Client: Which surface of the target does the binder cover?

Consultant: The target is a bacterial protein containing a phage head-tail joining domain. The binder, a helical miniprotein of 68 residues, covers a largely nonpolar helix face near the target's N-terminus and a neighbouring strand and loop. All structures and binding effects here are computed, and none is measured.

Client: Here are the sequences.

Target: MANILKTGAQWLSDMRIKHISETVTYSRGVITVQVLGTRGVTKFEVADESGMSVYGQIADWIILTADLVLGGILIEPKKGDRIIAQDKTFEVVFLSGDGCWRYSDPHQITMRIHTKEISA

Starting binder: MNKKEVEQFVDFIIEVFEEFKAKKLLTKKIKKFMIKIAKELIKELKKNDLGNSKYAKKLKKMISYLSQ

Computed backbone of the complex, before any changes:
């Protein structure tokens, strides 16, 4: 039954937002919006110049797709956008093979946005 | 759902499960609904010839944990 999987994806997304999110400010230049976001991590492996694996992590912000509205327009995250959470600033970055963001679920209810904490 | 979409959904539900487990948020009601979703995903995996895949194994392990 296709409805249980779509309803399930919505329910899982809503439960994550309800229980493990915080208010963050998403900005592109001077335009901002406050949204609920959940902090996540993407781990990656790349080969260095010698062919040895190098492991790293990137900070993710998980946001409902429908909430990412800047200046009245539903937008997709873009390199250089910023997320301000408490006293920390994160900048949207390009992750090789995955871009700046991806949908977390196949029903496109939630976005996973790749970021890097930047120094004040 | 196609193969890519089913695999994506499995990764999604496992992620939410691990987050809720870590924060001790797995109530009886949440466990029941996650099991219901996971069983439906196993059906979708079988339709895509993934019934014996690592994705199916992960869901079965999750269901076993949630059924305790």
């Amino acid at each position: 039954m296709a409805n249980i999987l779509k309803t399930g994806a919505q329910w899982l997304s809503d439960m994550r937002i309800k229980h493990i999110s915080e208010t963050v400010t998403y900005s592109r230049g001077v335009i901002t919006v406050q949204v609920l976001g959940t902090r996540g991590v993407t781990k990656f492996e790349v080969a260095d110049e010698s062919g040895m694996s190098v492991y790293g992590q990137i900070a993710d912000w998980i946001i409902l797709t429908a909430d990412l509205v800047l200046g009245g327009i539903l937008i997709e995250p873009k390199k250089g956008d910023r997320i301000i959470a408490q006293d920390k600033t994160f900048e949207v970055v390009f992750l090789s093979g995955d871009g700046c963001w991806r949908y977390s679920d196949p029903h496109q209810i939630t976005m996973r946005i790749h970021t890097k904490e930047i120094s004040a | 759902m196609n193969k890519k979409e089913v695999e994506q959904f499995v990764d999604f539900i496992i992620e939410v499960f691990e987050e809720f487990k870590a924060k001790k948020l797995l109530t009886k009601k949440i466990k029941k609904f996650m099991i219901k979703i996971a069983k439906e995903l196993i059906k979708e995996l079988k339709k895509n010839d993934l019934g014996n895949s690592k994705y199916a194994k992960k869901l079965k392990k999750m269901i076993s944990y949630l059924s305790q």

Each mutant is compared with the parent sequence, meaning the best binder so far. What happens with Phe9→Met in the binder's first helix and Phe33→Arg in its second?

Consultant: The pair is expected to help, and becomes the parent sequence. Met9 keeps target Ala9 and Pro106 but gives up Leu5 and His107, while Arg33 keeps target Trp11 and releases Ile4. Binder Phe12 gains target Ser13, and binder Met34 and Ile37 gain Trp11. Replacing two rigid rings may let the neighbours settle closer, though neither mutation can be credited alone.

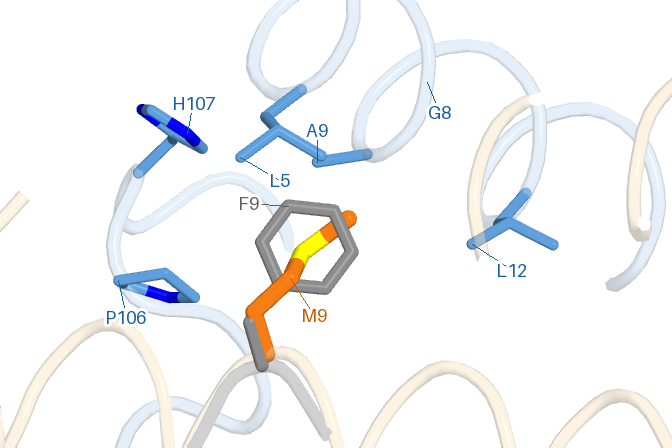
Phe9→Met near target Leu5, Ala9, Pro106 and His107, with the old side chain gray, the new one orange and target residues blue. These views use one predicted model apiece and draw its polar contacts as dashes; the description keeps to bonds found in a majority of the models.

Client: What about Glu5→Asp with Val16→Ile, both in the first helix?

Consultant: This mutant is superior by the score, so both mutations join the parent sequence. Asp5 touches target Pro106 as glutamate does. Ile16, one carbon larger than valine, holds target Leu12 and also reaches Arg16. That extra packing is a plausible source of the gain.

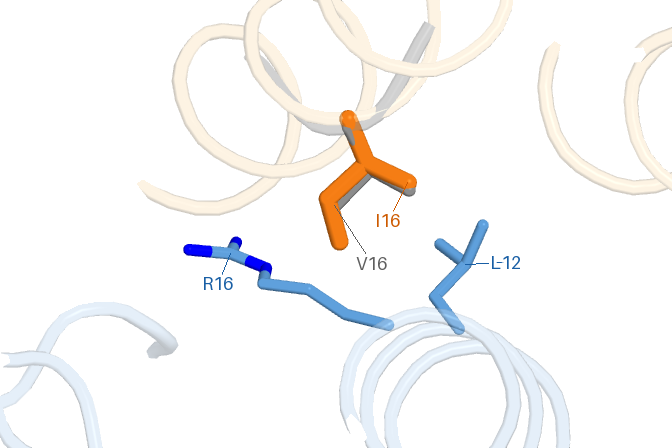
Val16→Ile beside target Leu12 and Arg16.

Client: And Met9→Thr with Leu25→Ile?

Consultant: They are expected to hurt. Short, polar Thr9 retains target Pro106 but loses Ala9. Ile25, in a binder loop, settles against target His19, yet binder Phe20 loses that same histidine. Position 9 may need methionine's nonpolar reach.

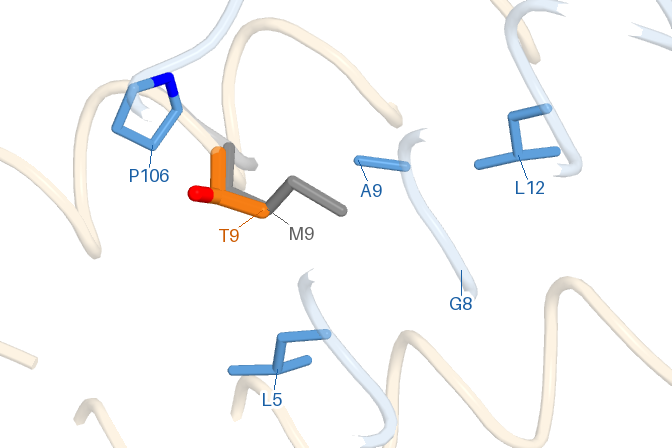
Met9→Thr near target Ala9 and Pro106.

Client: How do Arg33→Val and Glu40→Tyr fare in the second helix?

Consultant: The mutant is inferior by the score. Val33 adds target Leu12 to its Trp11 contact, and Tyr40 meets target Ile4 and Leu5 just as glutamate does. Despite new polar contacts elsewhere, binder Phe12 comes off target Leu12, which may matter more.

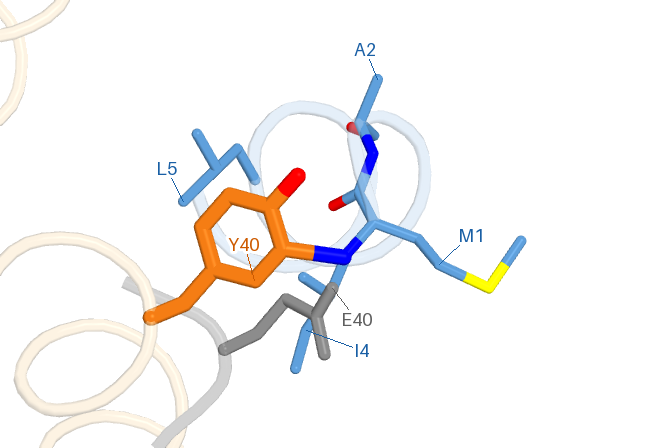
Glu40→Tyr beside target Ile4 and Leu5.

Client: Suppose we combine Phe20→Tyr and Glu40→Asp.

Consultant: That is expected to hurt. Tyr20 forms hydrogen bonds to target His19 and the Met15 backbone, but loses phenylalanine's packing against Arg16 and Ile20. The shorter Asp40 only grazes target Ile4 and Leu5. Hydrogen bonds replace existing bonds to water, so they may not repay the lost packing.

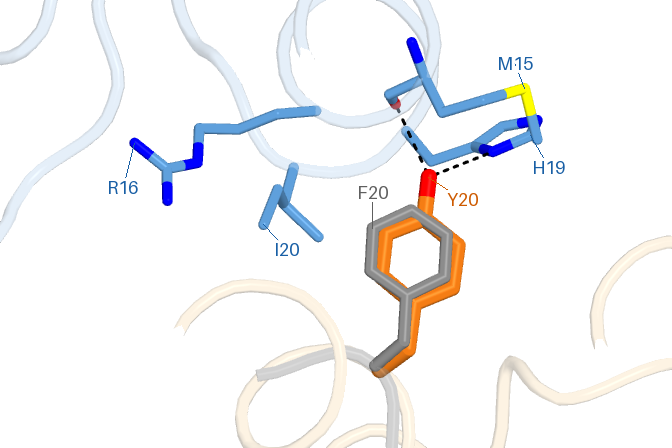
Phe20→Tyr among target Met15, Arg16, His19 and Ile20.

Client: What do Lys23→Ser and Arg33→His do?

Consultant: By the score, they are inferior to the parent sequence. Ser23, in the first helix, still touches target Ile20, and His33 still touches Trp11. The cost may be indirect: binder Met9 gains contacts, but binder Phe12 loses target Leu12 and Ser13.

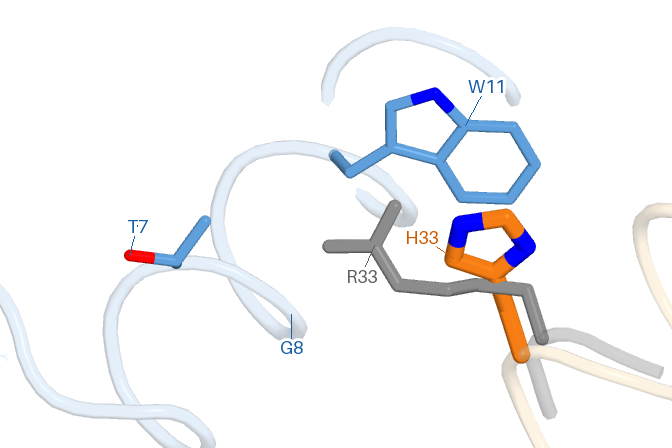
Arg33→His near target Thr7, Gly8 and Trp11.

Client: And Glu44→Gln with Lys58→Met?

Consultant: The score is essentially unchanged, so the parent sequence stays. Gln44, in the second helix, lies against target Leu5 as glutamate does, suggesting the charge is dispensable. Position 58, in the third helix, makes no lasting target contact with either side chain.

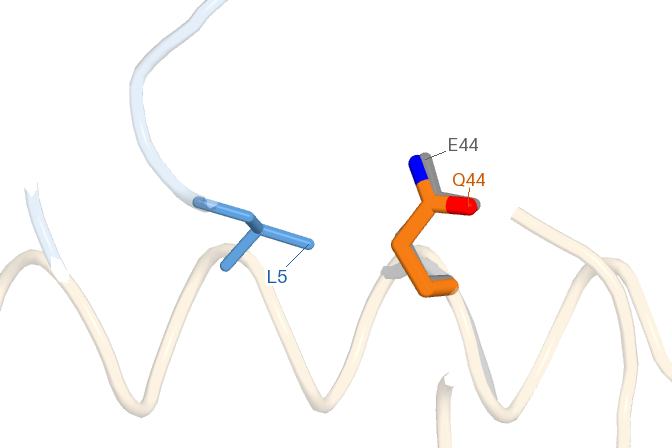
Glu44→Gln beside target Leu5.

Client: How about Ile13→Glu with Ile30→Met?

Consultant: They are expected to make little difference, and neither is kept. Glu13 still touches target Leu12, perhaps through its nonpolar stem. Met30, in the second helix, keeps target Trp11 and trades Met15 for His19, apparently an even exchange.

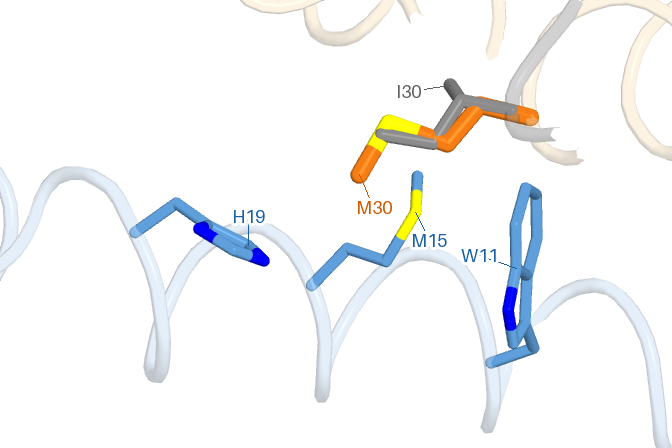
Ile30→Met near target Trp11, Met15 and His19.

Client: What comes of Glu19→Arg with Lys36→Arg?

Consultant: Predicted binding is inferior by the score. Arg19 replaces a salt bridge to target Arg16 with a hydrogen bond to the target's Arg39 backbone, putting a positive charge where a negative one was paired. Further along the first helix, binder Gln8 loses its hydrogen bond to the target's Tyr103 backbone. Arg36 packs more closely on target Ile4, evidently without making up the deficit.

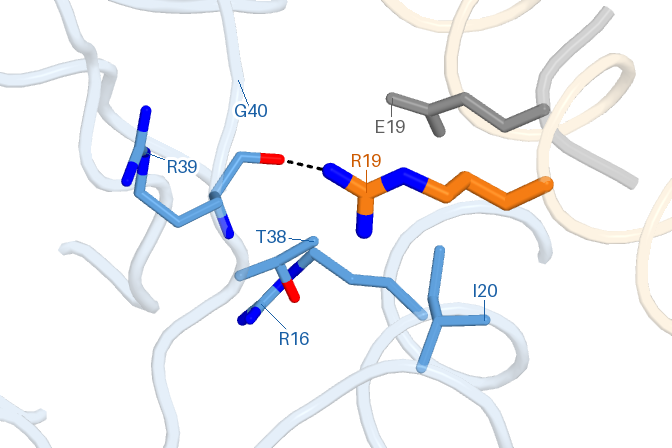
Glu19→Arg near target Arg16, Ile20 and Arg39.

Client: Consider Gln8→Glu with Ile37→Val.

Consultant: Expect this pair to hurt. Glu8 loses the hydrogen bond to target Tyr103 and hardly reaches the Ser104 to Pro106 loop, where target Asp105 could repel it. The smaller Val37 keeps target Gly8 but loses Trp11 and Leu12. Binder Phe12 and Ile13 also leave that leucine, so either mutation could be responsible.

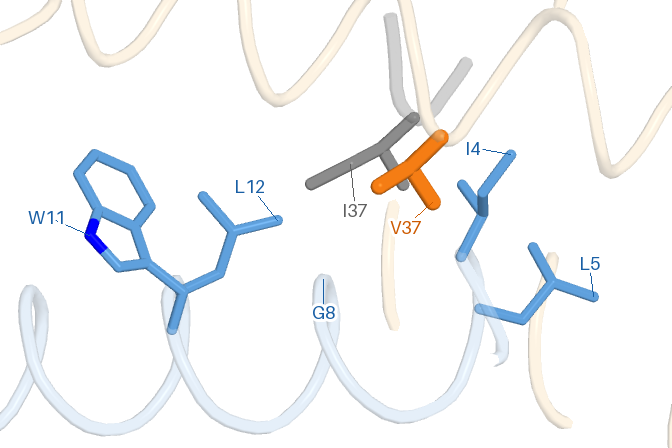
Ile37→Val near target Gly8, Trp11 and Leu12.

Client: What if Ile16→Val accompanies Glu19→Arg?

Consultant: The combination is inferior by the score. Val16 keeps target Leu12 but trades Arg16 for Ile20. Arg19 again gives up the salt bridge, and binder Gln8 again loses its hydrogen bond. Seeing these losses with two different partner mutations casts suspicion on the charge reversal.

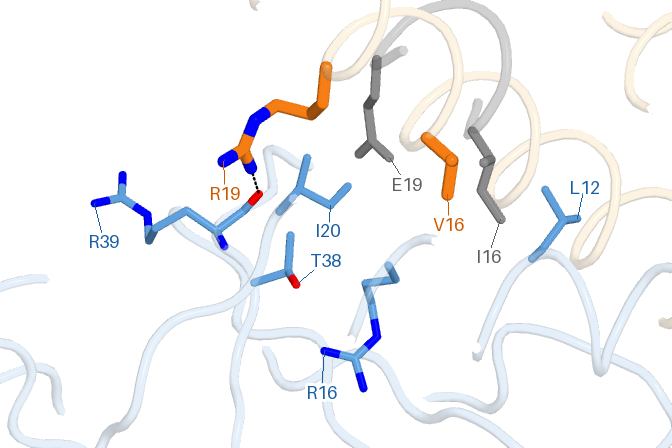
Glu19→Arg and Ile16→Val near target Leu12, Arg16, Ile20 and Arg39.

Client: And Ile16→Met with Lys23→Asp?

Consultant: Together they are expected to hurt. Met16 still meets target Leu12 and Arg16, and Asp23 still meets Ile20. Binder Glu15 and Glu19 gain salt bridges to target Arg102 and Arg112 respectively, but binder Phe12 loses target Leu12 and Ser13. The added charge pairs seem a poor substitute for that packing.

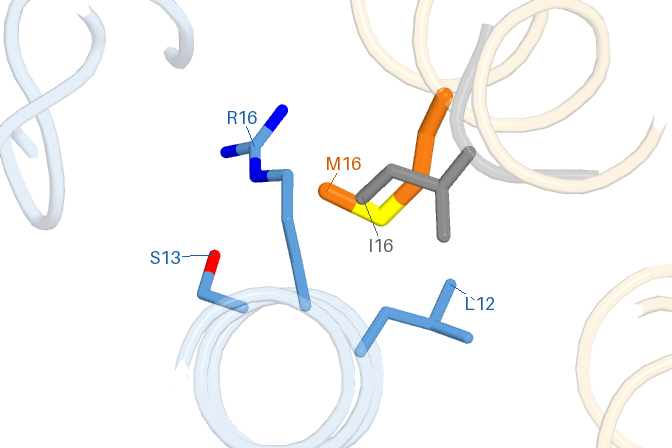
Ile16→Met beside target Leu12, Ser13 and Arg16.

Client: How does Ile16→Met do alongside Gln8→Lys?

Consultant: This mutant is inferior by the score. Lys8 rests against target Tyr103, Asp105 and Pro106 without glutamine's backbone hydrogen bond. Met16 keeps isoleucine's partners, but binder Phe12 shows the same losses as before. Perhaps the longer, flexible methionine disturbs the ring one helical turn away.

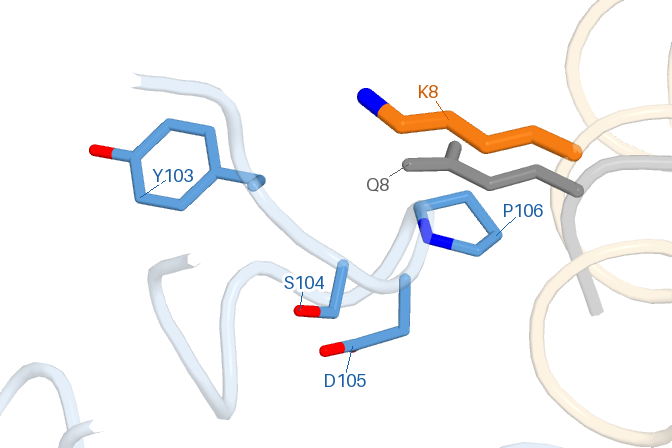
Gln8→Lys beside target Tyr103, Ser104, Asp105 and Pro106.

Client: What about Ile37→Leu with Glu44→Met?

Consultant: They are expected neither to help nor to hurt, leaving the parent sequence in place. Leu37 loses target Trp11 but holds Gly8 and Leu12, and Met44 stays on Leu5. Since valine at 37 loses the leucine too, enough bulk to reach it may be what counts.

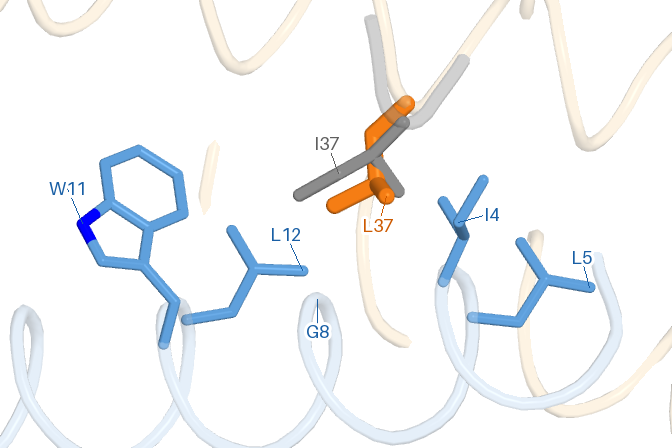
Ile37→Leu near target Gly8, Trp11 and Leu12.

Client: And Phe12→Val with Ile13→Val?

Consultant: The result is inferior by the score. Binder Phe12 spans target Ala9, Leu12 and Ser13 on the helix and Ser104 and Asp105 on the loop, whereas valine merely brushes the surface. Val13 keeps target Leu12, so the missing ring is the likelier cause.

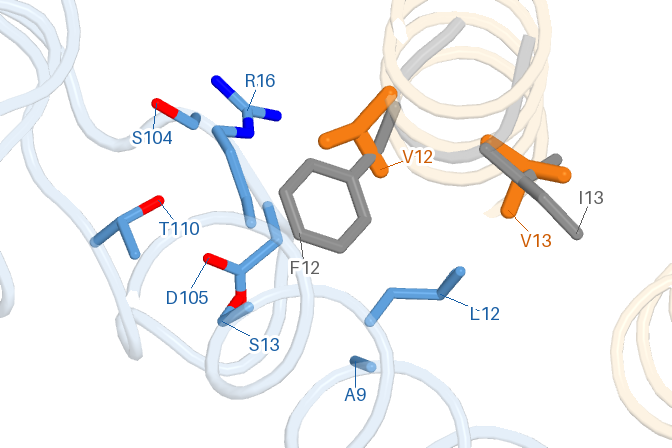
Phe12→Val and Ile13→Val near target Ala9, Leu12, Ser13, Ser104 and Asp105.

Client: What is the outcome for Asp5→Met with Phe20→Thr?

Consultant: They are expected to hurt severely. Met5 keeps target Pro106, but Thr20 is too small to cover target Met15, Arg16, His19 and Ile20 as phenylalanine does. Binder Glu15 also loses its salt bridge to target Arg16, and binder Phe12 loses Ala9 and Ser13. Removing the ring probably loosens the packing along the first helix.

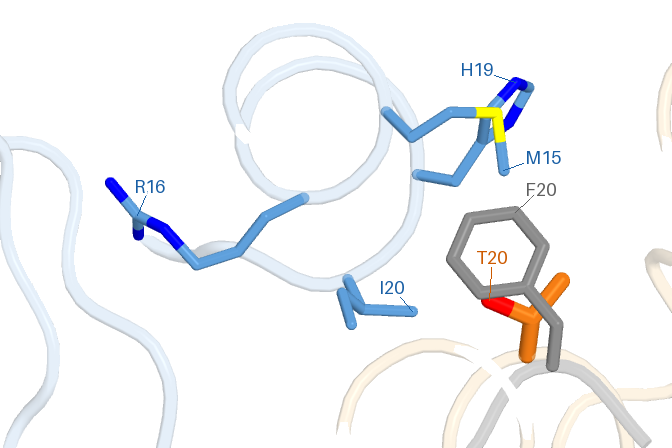
Phe20→Thr among target Met15, Arg16, His19 and Ile20.

Client: How about Asp5→Asn with Lys36→Thr?

Consultant: The mutant is about level by the score and is not adopted. Asn5 touches target Pro106 without needing a charge, and Thr36, like lysine, only skims target Ile4. Both positions appear peripheral.

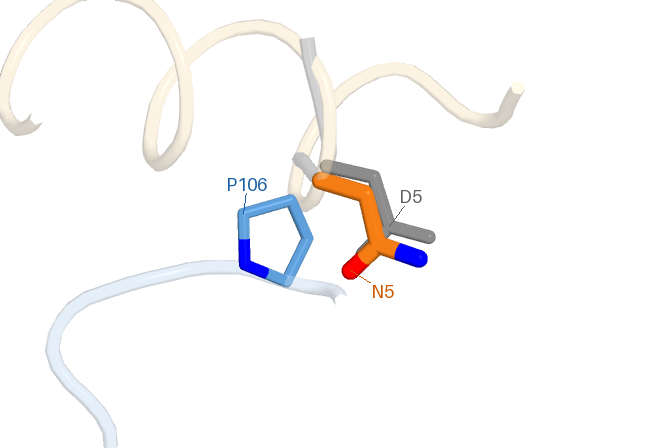
Asp5→Asn beside target Pro106.

Client: And Asp5→Glu with Lys23→Arg?

Consultant: No real change is expected, so the parent sequence stands. Glu5 keeps target Pro106, and Arg23 keeps Ile20 and the positive charge. Restoring glutamate at no apparent cost suggests that Val16→Ile supplies the earlier gain, although Arg23 makes the comparison imperfect.

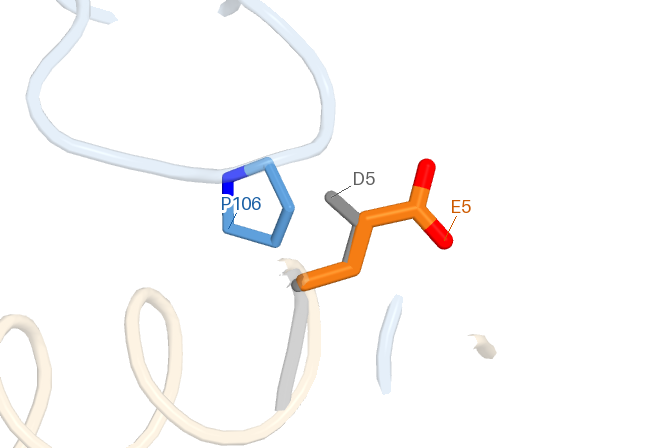
Asp5→Glu beside target Pro106.

Client: What happens with Arg33→Asn and Glu44→Gln?

Consultant: By the score they roughly match the parent sequence, which is retained. Asn33 stays against target Trp11, and Gln44 against Leu5. Arginine itself therefore seems unnecessary at 33, and the poorer results with valine and histidine may owe something to their partner mutations.

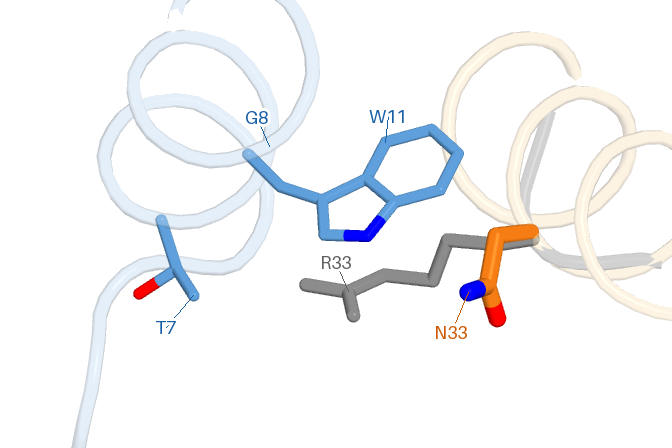
Arg33→Asn near target Thr7, Gly8 and Trp11.

Client: Which design comes out best overall?

Consultant: The one carrying Glu5→Asp, Phe9→Met, Val16→Ile and Phe33→Arg. It is superior to the start by the score, and its interface is predicted with confidence.

Final binder: MNKKDVEQMVDFIIEIFEEFKAKKLLTKKIKKRMIKIAKELIKELKKNDLGNSKYAKKLKKMISYLSQ

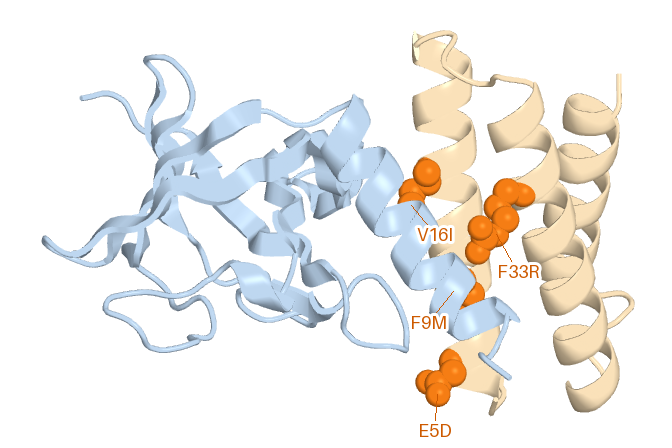
The final complex, with the target pale blue, the binder pale orange and side chains that differ from the start as orange spheres.

Client: So what does this target want from a binder?

Consultant: The predictions favor nonpolar packing along the target's helix, though paired mutations make each assignment an inference. Binder Phe12 ties that helix to the loop, and Phe20 covers the patch around target Met15 and His19. Between and beside these rings, the favored choices are methionine at 9, isoleucine at 16, and isoleucine or leucine at 37.

For polar contacts, the predictions favor binder Gln8 bonding to the target's Tyr103 backbone, and binder Glu15 and Glu19 pairing with target Arg16. Binder positions 5, 13, 30, 33, 36, 44 and 58 each tolerate at least one substitute.

They argue against shrinking either ring, shortening 9 or 37, putting methionine at 16, or placing a charge at 8 or a positive one at 19. Extra hydrogen bonds and salt bridges look like a poor trade for lost packing, and every mutant that parts binder Phe12 from target Leu12 is predicted to do worse.